Client: The target is cytoplasmic protein USSDB7A from Acidobacteriaceae: MSDQGVDYFLKLDGAQGESQHISHTNEIRVLNWSWGGYSESTVGRTQGSGAGKVTMEPITIVAELDSAYTKLAGFLTQGKHISSGTLSAVKQGSNNQDFITIQLTEVFVASMNVTASGQVPVVNLTLTYKSINTQYKMQNAQGNLTTAGTHTYDASTNQTS

My starting minibinder is: DDDEEKLEKIRSIASRFAEKRGIKSEEIERKGKKFLRYYITIDDFDELLRLLMENGFDPDEILKYLPFLGFTFIPENERNQ

Predicted structure:
């Protein structure tokens, strides 16, 4: 069906991690992540007066504790934005091509904590953003990844495209 | 109406897909509203997208509605927890 392994990486401007992956060097290695939204009445559209709005949640990331920690802590305590960030998913055996790319603009670290779960300490991050763009690639008949779709949401205008 | 109808169709397909593949889900509550969150690997996600395309949804449309399903992406080795 598809490759067995997937690696996740987070690149945040100004906060270098310790990844040595050839395509994501010095990025933060991510163990898992989640992102979603909800609507009070309709998805992305309003069908009458007083219909609910779409609310897109912050992105939640569980990452390995690494050298990026002090920069991330600085961003949190200073309340400063990060110009851009990229969360990438890479299938092993796909010529190091990104399977999913999530690009964020005007990122803030809304929360951060460190937990020691099992053998490896992790950093739990919640990131807010002005905009989020999702790009997804699918494997074609030759096994190569090609762009299947994209979607953009802008939190400052509450609009999608 | 068109967006809501499409989201409900996608939710139905995703729910049956998750049940068939044993994908864990949990109900979460935000501001008094309840949502499902799926703990899904990239391989399961890829198969779900292919299934949705087979059911007549185009990829941009699928990505527009996917966040409202609530996914937590986990690595393959956590699938057996």
């Amino acid at each position: 069906m598809s490759d067995q392994g997937v690696d996740y990486f987070l690149k945040l401007d100004g906060a270098q991690g310790e990844s040595q992956h050839i395509s994501h060097t010095n990025e933060i290695r991510v163990l898992n992540w989640s992102w979603g939204g909800y609507s009070e009445s309709t998805v992305g559209r309003t069908q009458g007066s007083g219909a609910g709005k779409v609310t897109m949640e912050p992105i939640t990331i569980v990452a390995e504790l690494d050298s990026a920690y002090t920069k991330l802590a600085g961003f949190l305590t200073q309340g400063k934005h990060i110009s851009s960030g990229t969360l990438s998913a890479v299938k092993q055996g796909s010529n190091n091509q990104d399977f999913i790319t999530i690009q964020l603009t005007e990122v803030f670290v809304a929360s951060m904590n460190v937990t020691a779960s099992g053998q490896v300490p992790v950093v739990n991050l919640t990131l807010t953003y002005k905009s989020i763009n999702t790009q997804y690639k699918m494997q074609n008949a030759q096994g190569n990844l090609t762009t299947a779709g994209t979607h953009t949401y802008d939190a400052s205008t509450n609009q999608t495209s | 109406d068109d967006d809501e109808e499409k989201l409900e169709k996608i939710r139905s397909i995703a729910s049956r897909f998750a049940e068939k593949r044993g994908i864990k889900s949990e109900e979460i509550e935000r501001k008094g509203k309840k949502f499902l969150r799926y703990y899904i690997t990239i391989d399961d996600f890829d198969e779900l997208l292919r299934l949705l395309m087979e059911n007549g949804f185009d990829p941009d449309e699928i990505l527009k509605y996917l966040p409202f399903l609530g996914f937590t992406f986990i690595p393959e080795n956590e699938r057996n927890q």

Consultant: All structures and outcomes here are computed, with no experimental confirmation.

Client: Give a verdict on Pro59Tyr: tighter, looser, or the same predicted binding?

Consultant: About the same. In the binder's third helix, proline touches target Ala148, and tyrosine also reaches target Tyr136 and Met138. Binder Met53 loses Met138, so this may just trade contacts. The starting design stays.

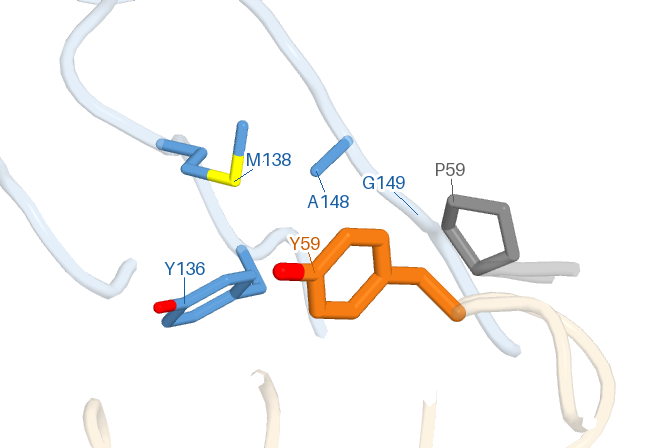
Pro59Tyr beside target Tyr136, Met138 and Ala148, with the old side chain gray, the new one orange and target residues blue. Only one of the repeated predictions is pictured each time, with dashes for its possible hydrogen bonds; the description keeps to bonds found in a majority of the models.

Client: What happens to binding with Arg37Lys + Ile42Tyr + Pro67Lys?

Consultant: It is predicted to fall, with no reliable placement for the binder. Binder Ile42 had rested against target Val6, Tyr8 and Phe99, and binder Pro67 against target Trp35 and Met56. Bulk or charge might disturb these hydrophobic patches, but no change is isolated.

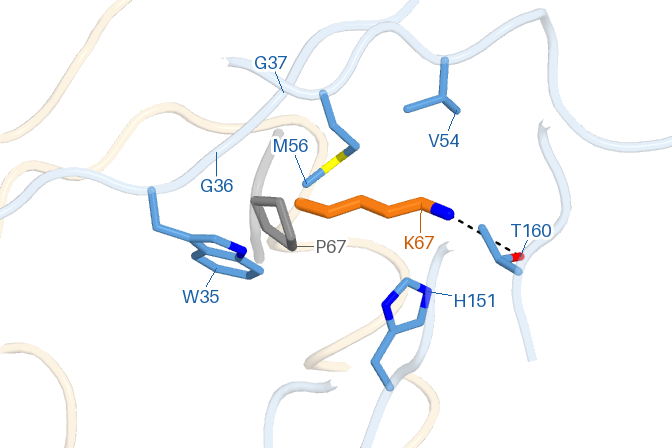
Pro67Lys near target Trp35, Gly36 and Met56.

Client: Is the binder improved by Asp43Tyr + Leu63Ser + Lys64Asn?

Consultant: Apparently not; the prediction hardly changes, though the binder shifts. Its Tyr43 trades a salt bridge with target Lys91 for packing there and on target Gln4 and Val6. Binder Ser63 replaces leucine's packing with a hydrogen bond to target Thr150's backbone, while binder Asn64 lets go of target His151. Gains and losses may cancel.

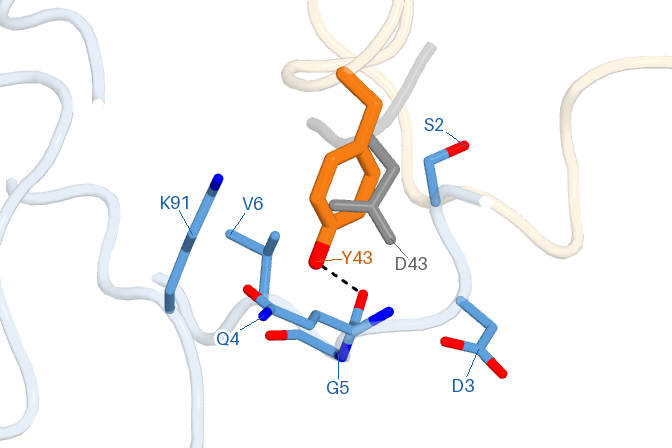
Asp43Tyr near target Gln4, Val6 and Lys91.

Client: Is Arg50Lys an upgrade?

Consultant: No, a predicted sidegrade. From the binder's second helix, either long, positive side chain lies against target Met138, although the pose moves.

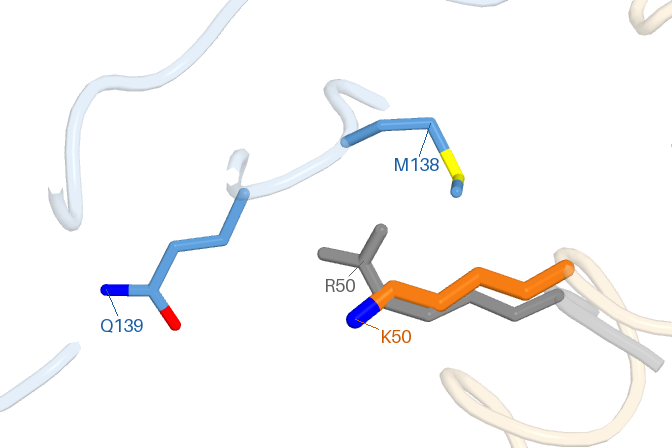
Arg50Lys beside target Met138 and Gln139.

Client: Is Asp43Glu + Asp60Asn + Ile74Arg predicted to beat the best design so far?

Consultant: No, it is roughly equal. Binder Glu43 loses aspartate's bonds to target Ser2 and Lys91. Binder Asn60 still bonds to target Thr150's backbone, and binder Arg74 still bonds to target Tyr8 through its own backbone, which may explain the tolerance.

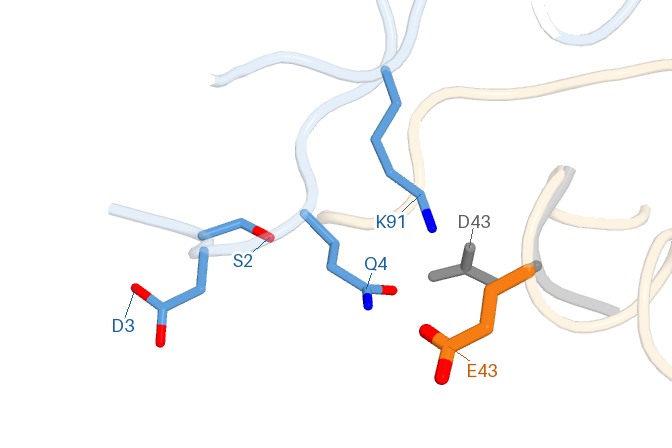
Asp43Glu near target Ser2, Gln4 and Lys91.

Client: Your verdict on Asp60Leu?

Consultant: The same predicted binding. Leucine gives up the hydrogen bond to target Thr150 and leans on target Gly149 as the binder shifts, so that bond seems dispensable.

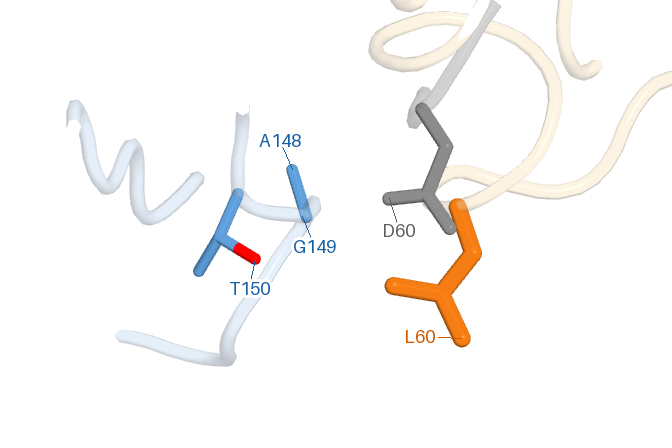
Asp60Leu beside target Gly149 and Thr150.

Client: What happens to binding with Leu69Gln + Ile74Leu?

Consultant: It likely goes up, making this the best design so far. Binder position 69, in a loop, has no lasting target contact either way, and position 74 keeps its backbone bond to target Tyr8. Salt bridges appear from binder Lys31 and Arg37 to target Glu40 and Glu57, but they also appeared with Pro59Tyr, so the contacts leave the gain unexplained.

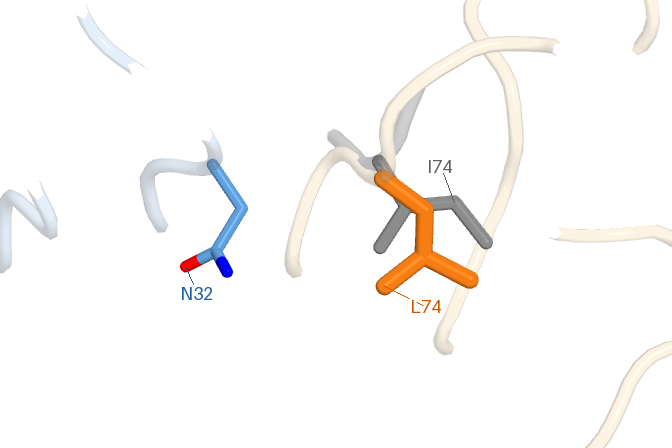
Ile74Leu near target Asn32.

Client: Is the binder improved by Leu63Met?

Consultant: It appears not; predicted binding worsens. Leucine in the binder's third helix sits against target Thr134, Tyr136, Gly149 and Thr150, and methionine loses Thr150. The branched shape may fit better than a flexible chain.

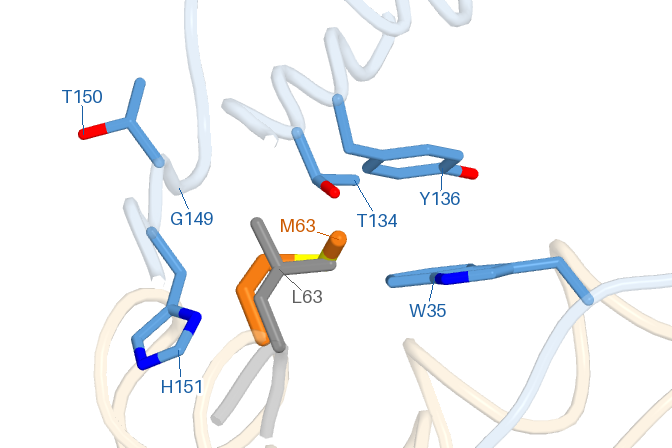
Leu63Met among target Thr134, Tyr136, Gly149 and Thr150.

Client: Is Glu4Tyr + Phe71Val + Phe73Met an upgrade?

Consultant: No, a large predicted downgrade, without a dependable pose. Binder Glu4 had touched target Thr42. Phe71 and Phe73, in the binder's third strand, had paired backbones with target Trp35 and Trp33, and Phe73 packed against both tryptophans. Losing the rings may undermine that pairing, though the changes are not separated.

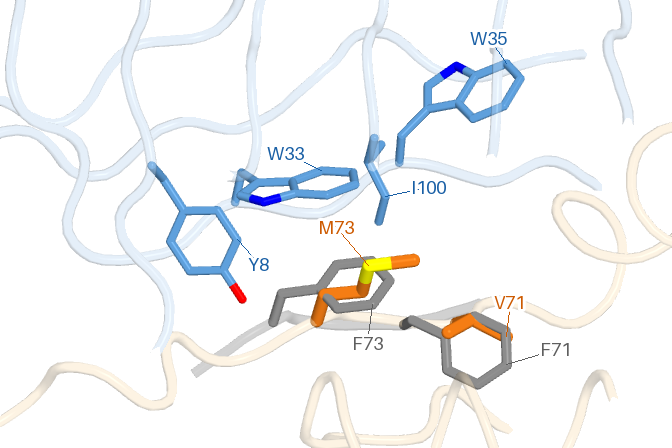
Phe73Met and Phe71Val near target Trp33 and Trp35.

Client: Is Phe73Ala + Leu74His predicted to improve on the best design so far?

Consultant: No, it is a big step backward, again with no trustworthy pose. Alanine cannot cover the target tryptophans as a ring does. Both mutants replacing binder Phe73 fare very poorly, which suggests it matters, though histidine could contribute here.

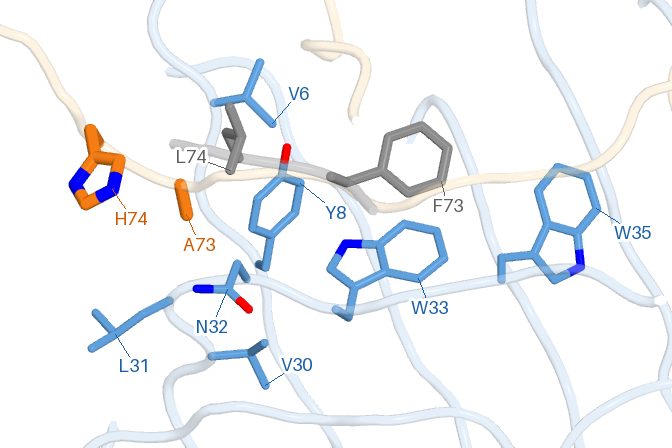
Phe73Ala and Leu74His, laid onto the earlier design's pose, near target Tyr8, Trp33 and Trp35.

Client: Tighter, looser, or the same with Lys33Arg?

Consultant: The same, by prediction. In the binder's second strand, lysine's hydrogen bond to target Glu40's backbone gives way to arginine touching target Thr42, apparently an even exchange.

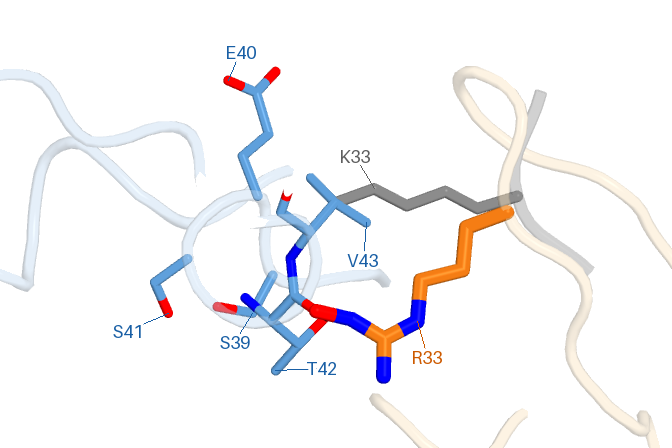
Lys33Arg beside target Glu40 and Thr42.

Client: What happens to binding with Ile42Val + Lys64Leu?

Consultant: It is predicted to drop sharply, and no convincing pose emerges. Binder Ile42 had contacted target Val6, Phe99 and Ile100, and binder Lys64 target His151. Those contacts don't reveal which change is responsible.

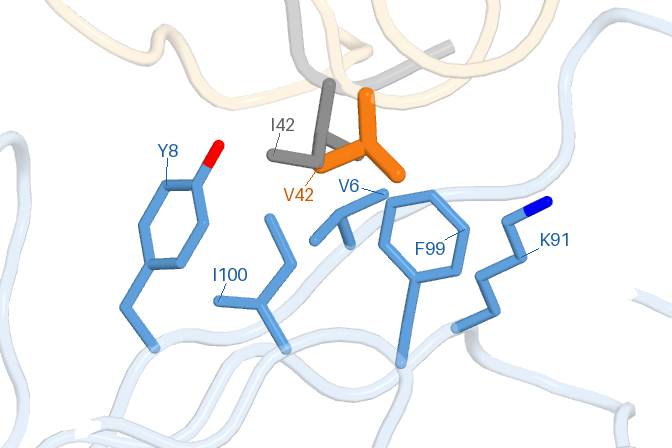
Ile42Val near target Val6, Phe99 and Ile100.

Client: Is the binder improved by Lys33Arg + Phe68Leu + Gly70Pro?

Consultant: The prediction says so, and all three carry forward. Binder Arg33 now bonds to target Ser39's backbone. Binder Leu68 keeps phenylalanine's contacts with target Gly37, Tyr38 and Val54, but not Met56. Pro70 has no stable target contact but may stiffen the binder's third strand. Lys33Arg alone made little difference, pointing to the other two or the combination.

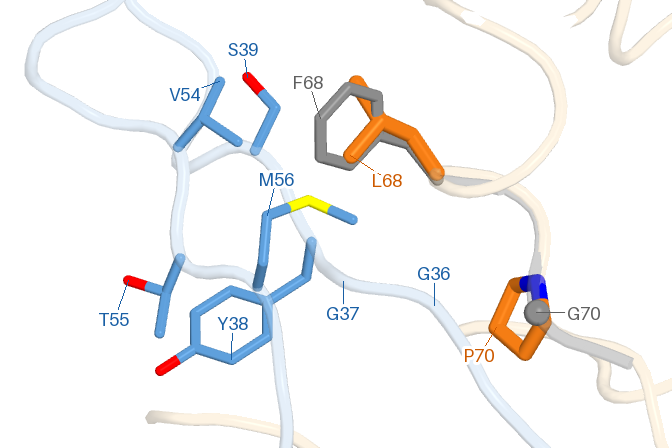
Phe68Leu and Gly70Pro near target Gly37, Tyr38 and Val54.

Client: Is Asp43Asn an upgrade?

Consultant: Yes, a predicted upgrade, and it is kept. By now the aspartate only grazes target Lys91, whereas asparagine hydrogen-bonds to target Gln4's backbone. Its amide can donate a hydrogen bond, which may suit this spot better than a carboxylate.

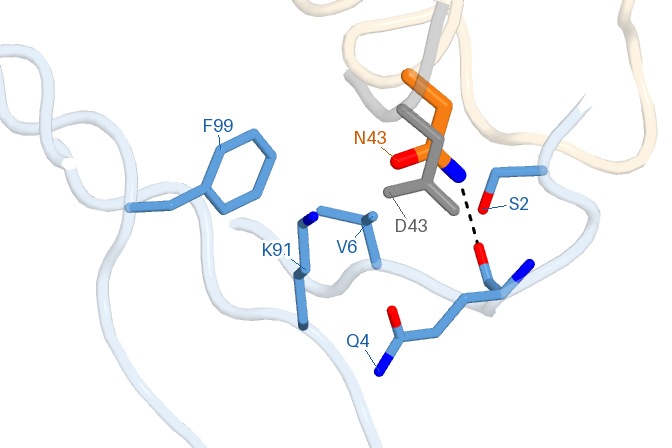
Asp43Asn near target Ser2, Gln4 and Lys91.

Client: Is Ile42Ala predicted to beat the best design so far?

Consultant: Yes, an improvement that carries forward. Alanine loses target Ile100 but keeps Val6, Tyr8 and Phe99, and its backbone gains a hydrogen bond to Tyr8. A small side chain may let the binder's second helix settle closer. The earlier tyrosine and valine came with other changes, so they are weak comparisons.

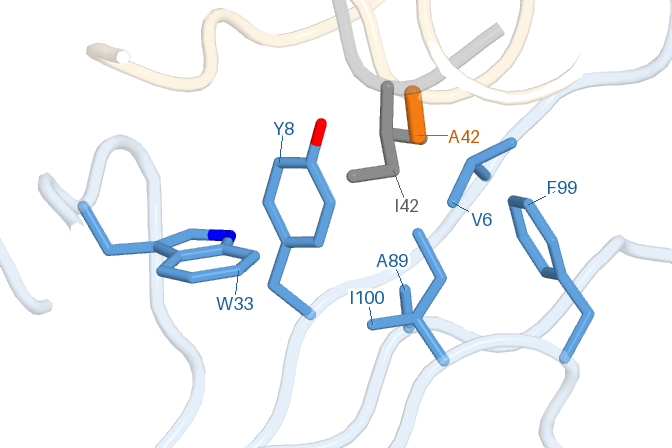
Ile42Ala among target Val6, Tyr8 and Phe99.

Client: Your verdict on Ser15Arg + Ser25Val + Pro67Ser?

Consultant: Tighter by prediction, so it becomes the best design so far. Binder positions 15 and 25 make no persistent target contact, and serine keeps proline's contact with target Trp35 and backbone bond to target Gly37. Binder Leu66 and Pro70 now reach target Trp35 and Tyr38, which may help, but no single change can be credited.

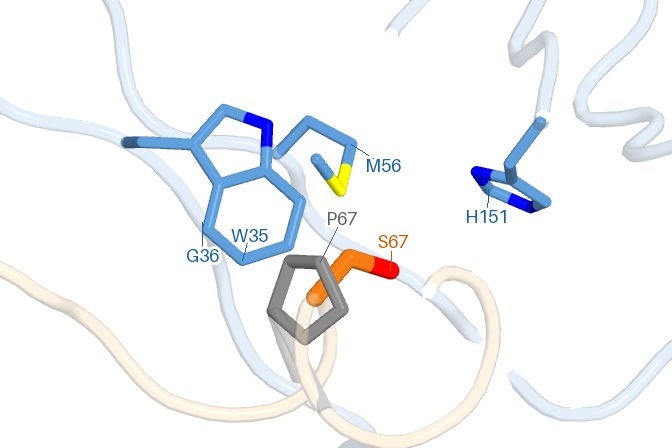
Pro67Ser near target Trp35, Gly36 and Met56.

Client: What happens to binding with Ile28Arg + Arg33Glu + Phe45Gly?

Consultant: It likely falls steeply. Binder Arg28 has no regular target contact, and binder Glu33 bonds to target Ser41's backbone but puts negative charge beside target Glu40. Glycine removes binder Phe45's packing on target Trp35 and Ile100 and may loosen the helix, while binder Leu66 and Phe71 also lose Trp35. That is a plausible cause, though not isolated.

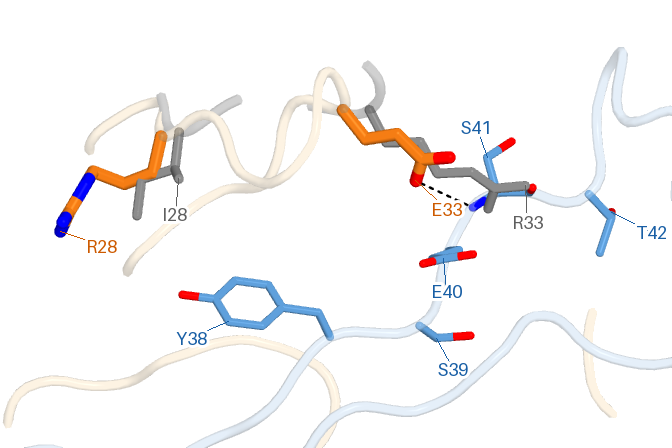
Arg33Glu and Ile28Arg near target Tyr38, Glu40 and Ser41.

Client: Is the binder improved by Leu63Trp + Leu68Tyr + Phe71Trp?

Consultant: It appears not; predicted binding worsens. Binder Trp63 extends to target Trp35 and Gln135, binder Tyr68 adds a backbone bond to target Ser39, and binder Trp71 keeps phenylalanine's contacts. Yet binder Phe45 and Phe73 lose target Trp35, perhaps crowded out by the larger rings.

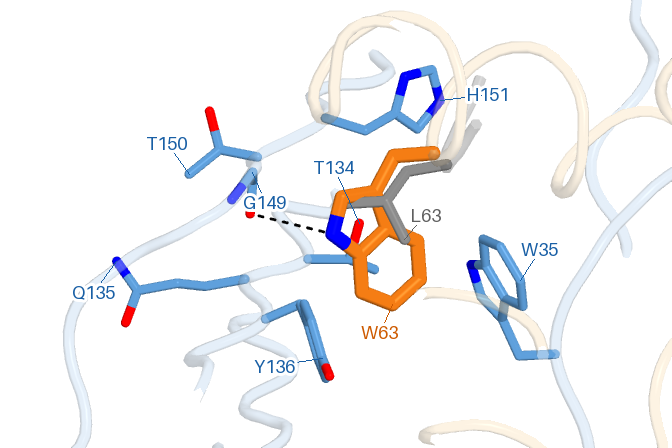
Leu63Trp among target Trp35, Tyr136, Gly149 and His151.

Client: Which design is best overall?

Consultant: The one carrying Ser15Arg + Ser25Val + Lys33Arg + Ile42Ala + Asp43Asn + Pro67Ser + Phe68Leu + Leu69Gln + Gly70Pro + Ile74Leu. It has a confidently modelled interface and is predicted to bind far better than the start: DDDEEKLEKIRSIARRFAEKRGIKVEEIERKGRKFLRYYITANDFDELLRLLMENGFDPDEILKYLSLQPFTFLPENERNQ

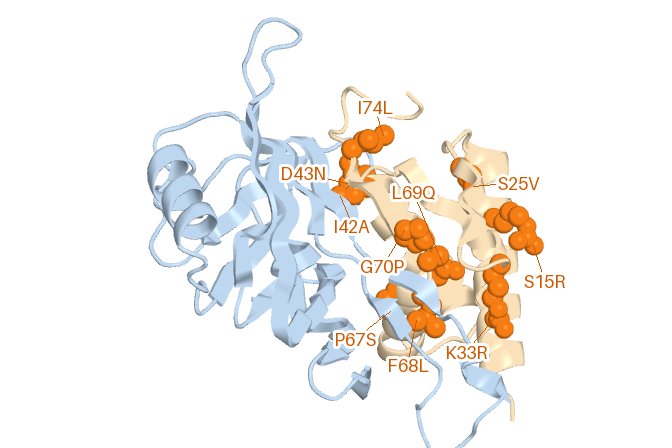
The final complex, with the target pale blue, the binder pale orange and side chains that differ from the start as orange spheres.

Client: What does this target want from a binder?

Consultant: The predictions favor backbone pairing along target Trp33, Trp35 and Gly37, with hydrophobic cover for the tryptophans from binder Phe45, Leu66, Phe71 and Phe73. They favor small alanine at binder position 42 against target Val6, Tyr8 and Phe99, a neutral amide at 43, and leucine at 63 against target Tyr136 and Thr150. Binder Lys31 and Arg37 complement target Glu40 and Glu57, while binder positions 50, 59 and 60 tolerate the substitutions tried.

They discourage methionine at binder position 63 and, on evidence from combined changes, stripping the rings from 45, 71 and 73 or crowding target Trp35 with larger ones.